# Shaping a minibinder for a cupin

The target is a cupin from unclassified Chloroflexota.

Target sequence: MSRPELEARLRSEGLDAGAWSNGPGDRYAAHLHGYDKVLVCTAGSIRFGLPEHGGSAVLAVGDRLDLPAGTTHDAVVGPAGVTCLEADLPAGRLAELCRRVAGEW

Starting binder sequence: SSEELIARLRALLEEARALHARGATPEEIRRINREFTELIEEFNEKYGVEEYLKHLDFFDGMHPALGRMFGISA

All structures and binding outcomes here are computed predictions, not measurements.

## Binder helix 2 and the C-terminal loop

Q: In the starting binder, E41 rests on target A29, D60 contacts target G34 and Y35, G71 hydrogen-bonds to target S21, and A74 meets target Y28, H31 and K37. Should E41→R/D60→E/G71→V/A74→P be avoided?

A: Yes, predicted binding drops. No reliable bound structure emerges, so no single swap can be blamed. The starting design remains the parent sequence, the best so far, on which the next variant is built.

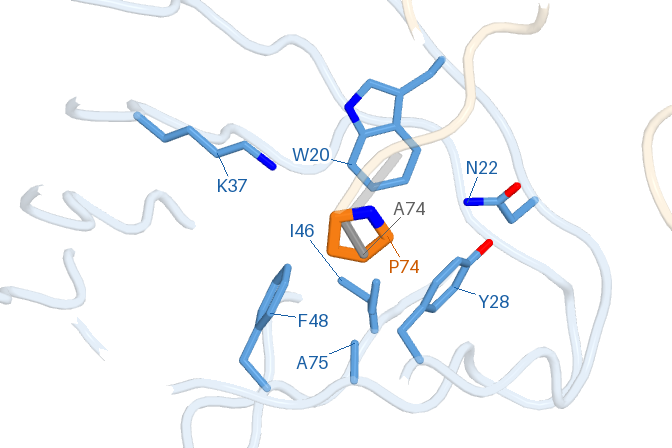
Binder swap A74→P, with the old side chain gray, the new one orange, and target residues including W20, Y28 and K37 blue. Here and below, any dashes link polar atoms that lie close in one sampled model; a bond that most other predictions lack is treated as absent in the text.

Q: Binder loop residue I72 grazes target W20, S21 and N22. Is I72→L a gain or a loss?

A: A predicted gain, and it enters the parent sequence. L72 only brushes target N22 and Y28, but binder S73 trades a backbone hydrogen bond with target N22 for one with Y28. Leucine branches farther from the backbone, which may let the loop settle better.

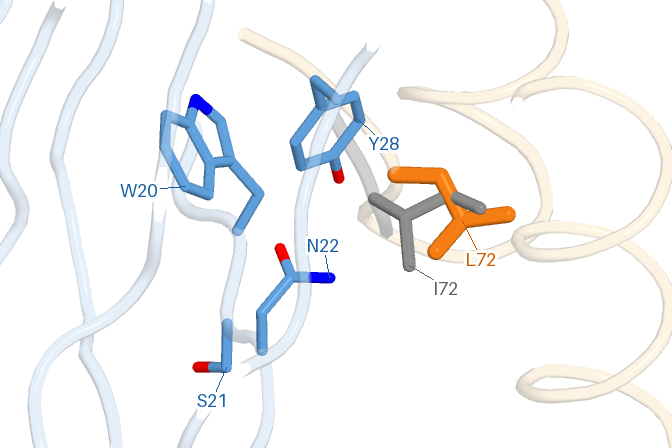
Binder swap I72→L beside target W20, S21, N22 and Y28.

Q: E41, in binder helix 2, now forms a salt bridge with target R27 while resting on A29. Could E41→M boost affinity?

A: No, it is expected to reduce binding. Methionine still touches target A29 but has no charge to pair with R27, the likely cost. Binder S73 also loses its bond to target Y28.

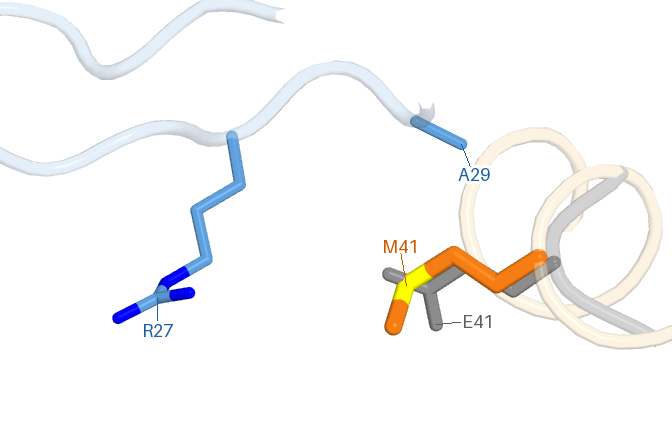
Binder swap E41→M beside target R27 and A29.

Q: N44, in binder helix 2, hydrogen-bonds to the backbone of target A30. Would you keep N44→G or drop it?

A: Drop it; modelled binding suffers. Glycine makes no lasting contact with the target, and its flexibility may also loosen the helix.

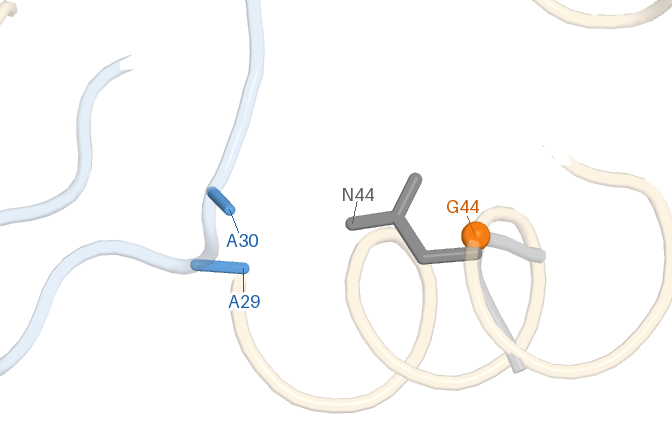
Binder swap N44→G near target A29 and A30.

Q: The binder's last residue, A74, lies against target Y28 and makes backbone hydrogen bonds with target H31, H33, K37 and H73. Should A74→D be avoided?

A: Yes, computed binding falls. Aspartate forms a hydrogen bond with target H33 and a salt bridge with K37, but sits near the target's negatively charged E86. Binder S73 loses its bonds to target Y28 and E86. Repulsion and a disturbed loop may outweigh the new pairings.

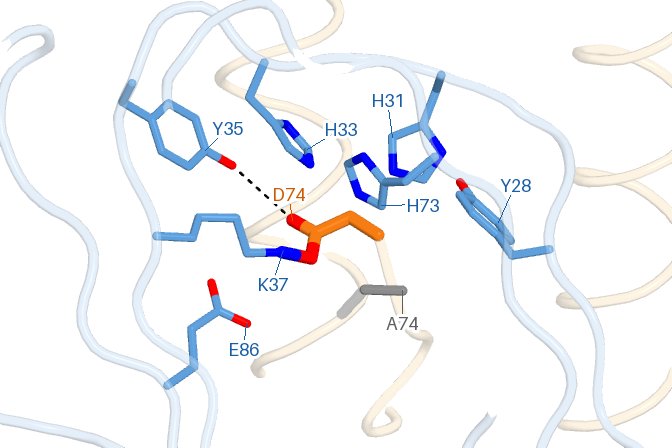
Binder swap A74→D among target H31, H33, K37 and E86.

## Around target R27 and Y28

Q: E15, in binder helix 1, has no stable target contact, while N33 in helix 2 skims target N22, D26, R27 and Y28. Is E15→D/N33→Q a gain or a loss?

A: A predicted gain, and both swaps carry forward. Q33 hydrogen-bonds to the backbone of target R27 and leans on Y28, while binder S73 gains a backbone bond with target W20. D15 stays out of contact, so glutamine's longer reach is a plausible cause, though neither swap is tested alone.

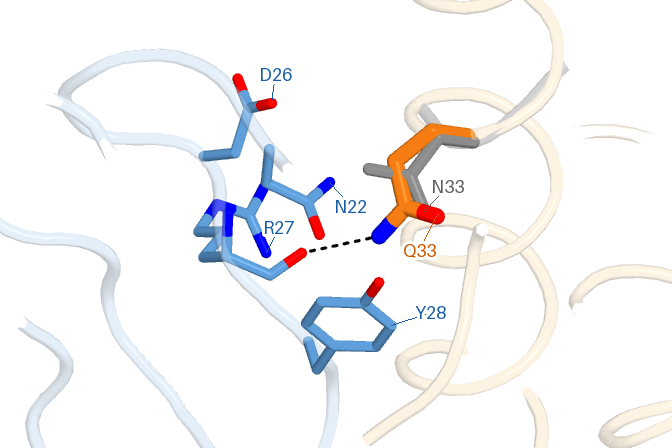
Binder swap N33→Q beside target N22, D26, R27 and Y28.

Q: In this parent sequence, A74 touches target W20 and Y28, with backbone bonds to target H31, K37 and H73. Could A74→D raise affinity here?

A: No, predicted binding falls steeply. D74 keeps both aromatic contacts and bonds with target H31 and K37, but no longer with H73, and forms no salt bridge. Both aspartate variants suggest that this site tolerates an acidic side chain poorly.

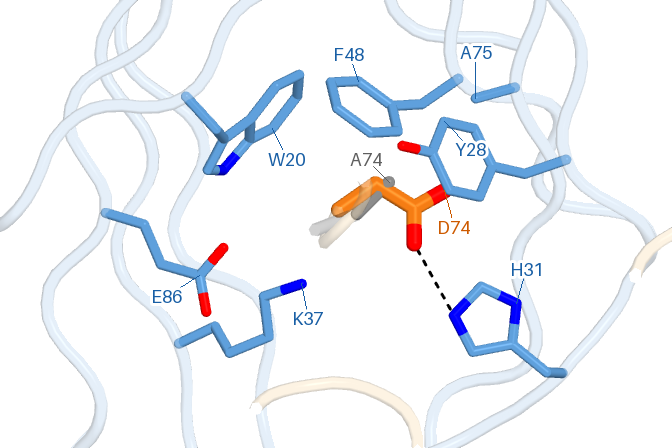
Binder swap A74→D among target W20, Y28, H31 and K37.

Q: T37, in binder helix 2, lies against target R27 and hydrogen-bonds to its backbone. Would you keep T37→N or drop it?

A: Keep it; modelled binding improves greatly, and N37 joins the parent sequence. It bonds to the backbones of target R27 and A29 and fits against both, plus Y28. An amide can donate and accept hydrogen bonds through separate atoms, which probably suits this stretch of backbone. The gain comes despite binder S73 losing its bond with target W20.

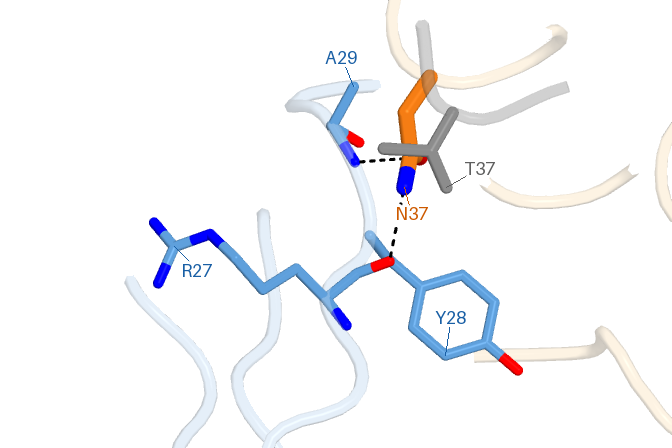
Binder swap T37→N along target R27, Y28 and A29.

Q: Binder Q33 bonds to target R27, N37 spans target R27 to A29, L72 brushes target N22 and Y28, and A74 nestles among target W20, Y28 and F48. Should Q33→V/N37→Y/L72→F/A74→T be avoided?

A: Yes, predicted binding drops sharply. All four new residues touch target Y28, but binder positions 33 and 37 lose their hydrogen bonds, and T74 loses contact with target W20 and F48. Nonpolar contact seems a poor substitute for those bonds, although the swaps' effects cannot be separated.

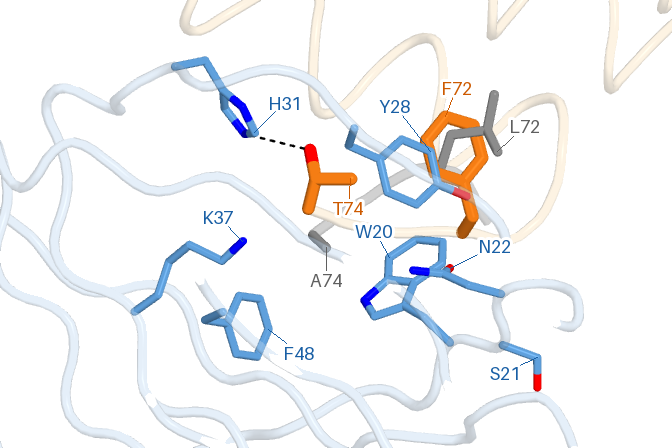
Binder swaps L72→F/A74→T near target W20, N22, Y28 and F48.

## Binder helix 3 and its neighbours

Q: Y52, in binder helix 3, sits against target H31 and L32 and hydrogen-bonds to the latter's backbone. Is Y52→W a gain or a loss?

A: A large predicted loss. Tryptophan still touches target L32 but gives up H31 and the hydrogen bond. New contacts appear elsewhere, while binder Q33, N37 and E41 each lose one, suggesting that the bigger ring shifts the binder.

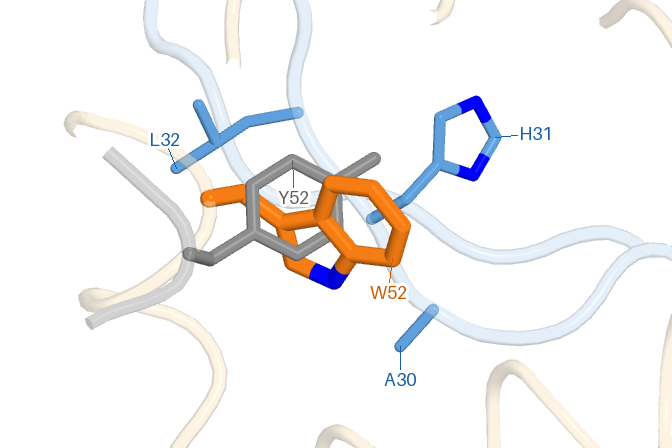
Binder swap Y52→W beside target A30, H31 and L32.

Q: P64, in binder helix 3, rests on target Y35. Could P64→K strengthen binding?

A: No, binding is expected to weaken. Lysine touches target Y35 and D88, while binder Y52 loses contact with target H31. These small changes do not clearly explain the result.

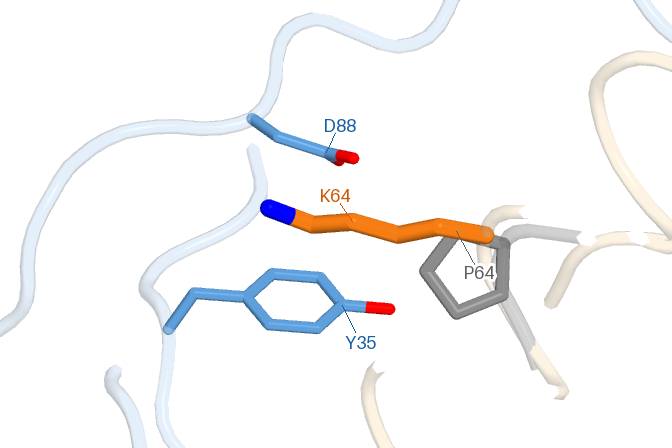
Binder swap P64→K beside target Y35 and D88.

Q: Binder loop residue L72 has only light contact with target N22 and Y28. Would you keep L72→G or drop it?

A: Drop it; computed binding suffers. Glycine skims target W20, S21, N22 and Y28, and binder Q33 loses its bond to target R27. Leucine may help by shaping the loop, which glycine would leave more mobile.

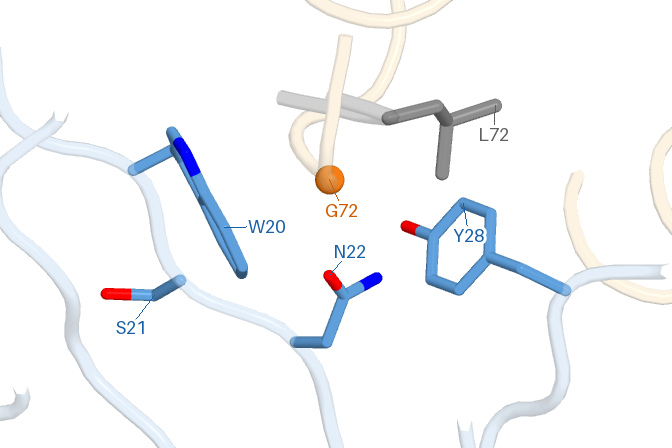
Binder swap L72→G near target W20, S21, N22 and Y28.

Q: R30 and R34, in binder helix 2, have no lasting target contacts, while binder I40 and P64 touch target A29 and Y35, respectively. Should R30→K/R34→T/I40→L/P64→K be avoided?

A: No, it boosts predicted binding, and all four swaps enter the parent sequence. K30 forms a salt bridge with target D26, binder L40 and K64 keep their predecessors' partners, and T34 stays out of contact. The salt bridge is a plausible but unproven cause. Since P64→K alone fares worse, it may simply be carried by the others.

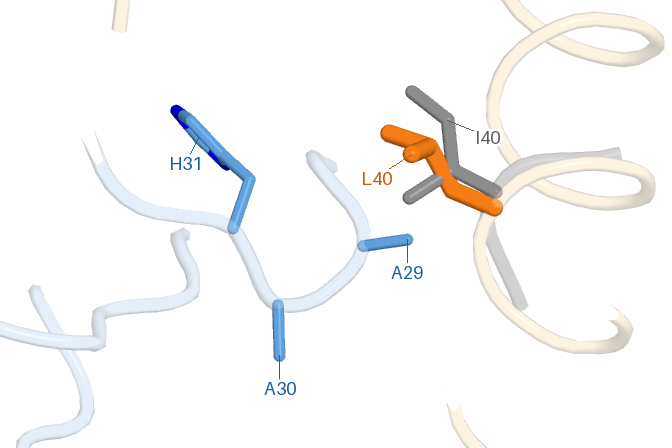
Binder swap I40→L near target A29, A30 and H31.

## Around target W20 and L32

Q: Binder loop residue S73 touches target W20, hydrogen-bonds to target E86, and makes backbone bonds with target Y28 and K37. Is S73→F a gain or a loss?

A: A heavy loss in modelled binding. The ring reaches target W20, Y28, I46, F48 and A75, but serine's hydrogen bonds vanish, as do those between binder G71 and target N22 and Y28. The loop's polar network apparently matters more than added hydrophobic contact.

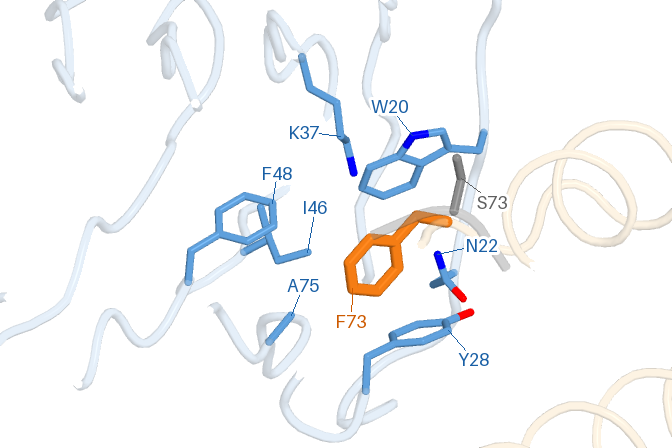
Binder swap S73→F among target W20, Y28, I46, F48 and A75.

Q: Binder N37 hydrogen-bonds to target R27 and A29, Y52 to target L32, D60 to target G34, and G71 to target N22 and Y28. Could N37→D/Y52→I/D60→T/G71→P boost affinity?

A: No, predicted binding is far weaker, with no dependable bound structure to inspect. Altering four hydrogen-bonding positions together probably removes too many anchors, but each swap's share is unknown.

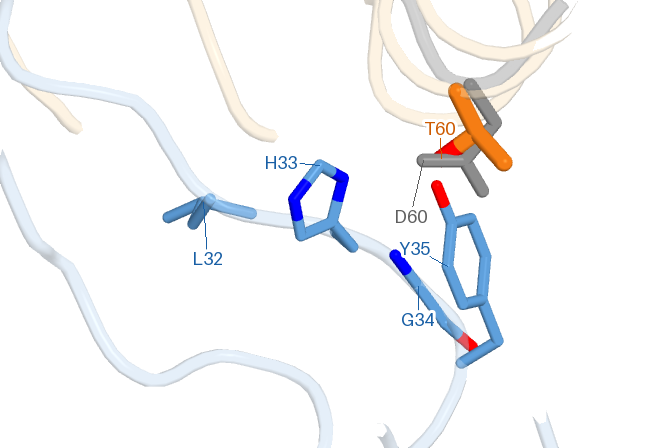
Binder swap D60→T, with the variant laid onto the parent sequence's pose, near target L32, H33, G34 and Y35.

Q: Binder Y52 still contacts target H31 and L32, bonding to the latter's backbone. Would you keep Y52→M or drop it?

A: Drop it; computed binding declines. Methionine retains only target H31, and although some contacts form elsewhere, binder N37 and L40 no longer fit against target A29. As with tryptophan, losing tyrosine's shape and hydroxyl is the likely cause.

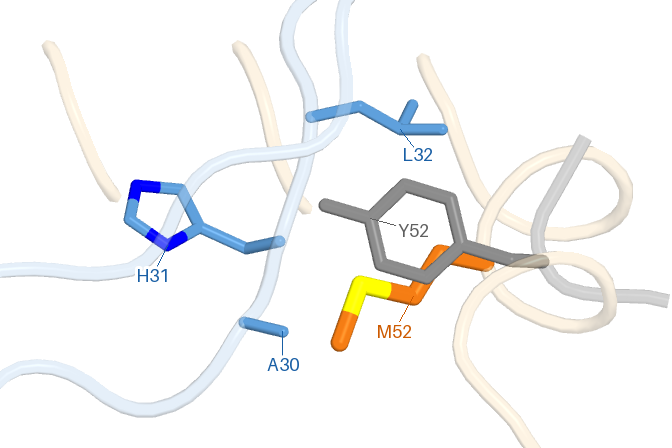
Binder swap Y52→M beside target A30, H31 and L32.

## The whole interface

The best design carries E15→D/R30→K/N33→Q/R34→T/T37→N/I40→L/P64→K/I72→L. It is predicted to bind far better than the start, with a confidently modelled interface.

Final binder sequence: SSEELIARLRALLEDARALHARGATPEEIKRIQTEFNELLEEFNEKYGVEEYLKHLDFFDGMHKALGRMFGLSA

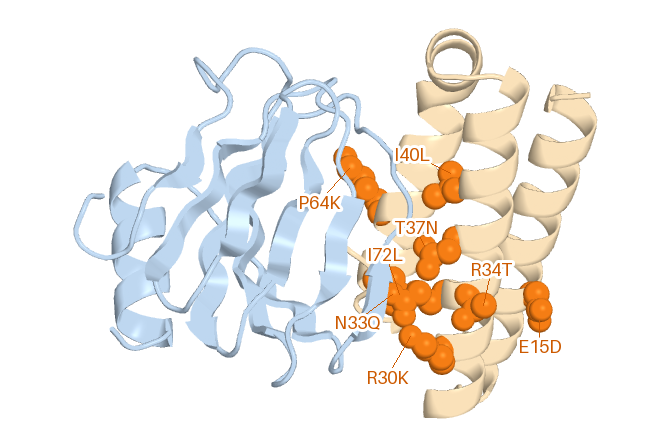
The final complex, with the target pale blue, the binder pale orange, and side chains that differ from the start as orange spheres.

The predictions favor a binder that hydrogen-bonds to the target's exposed backbone. On binder helix 2, that means amides at 37 and 44, and probably 33, facing target R27 to A30, with N37 the clearest gain. Complementary charges also appear useful: binder E41 opposite target R27, and possibly binder K30 opposite target D26.

On binder helix 3, they favor tyrosine at 52, against target H31 and L32. Binder D60 bonds to target G34, though its value is never tested alone. In the binder's loop, they favor leucine at 72, serine at 73 and a small, uncharged alanine at 74, with G71 supplying backbone bonds.

The predictions argue against an acidic side chain at binder position 74, a bulky ring at 73, tryptophan or methionine at 52, and glycine at 44 or 72. More broadly, they disfavor trading hydrogen bonds or salt bridges for extra nonpolar contact.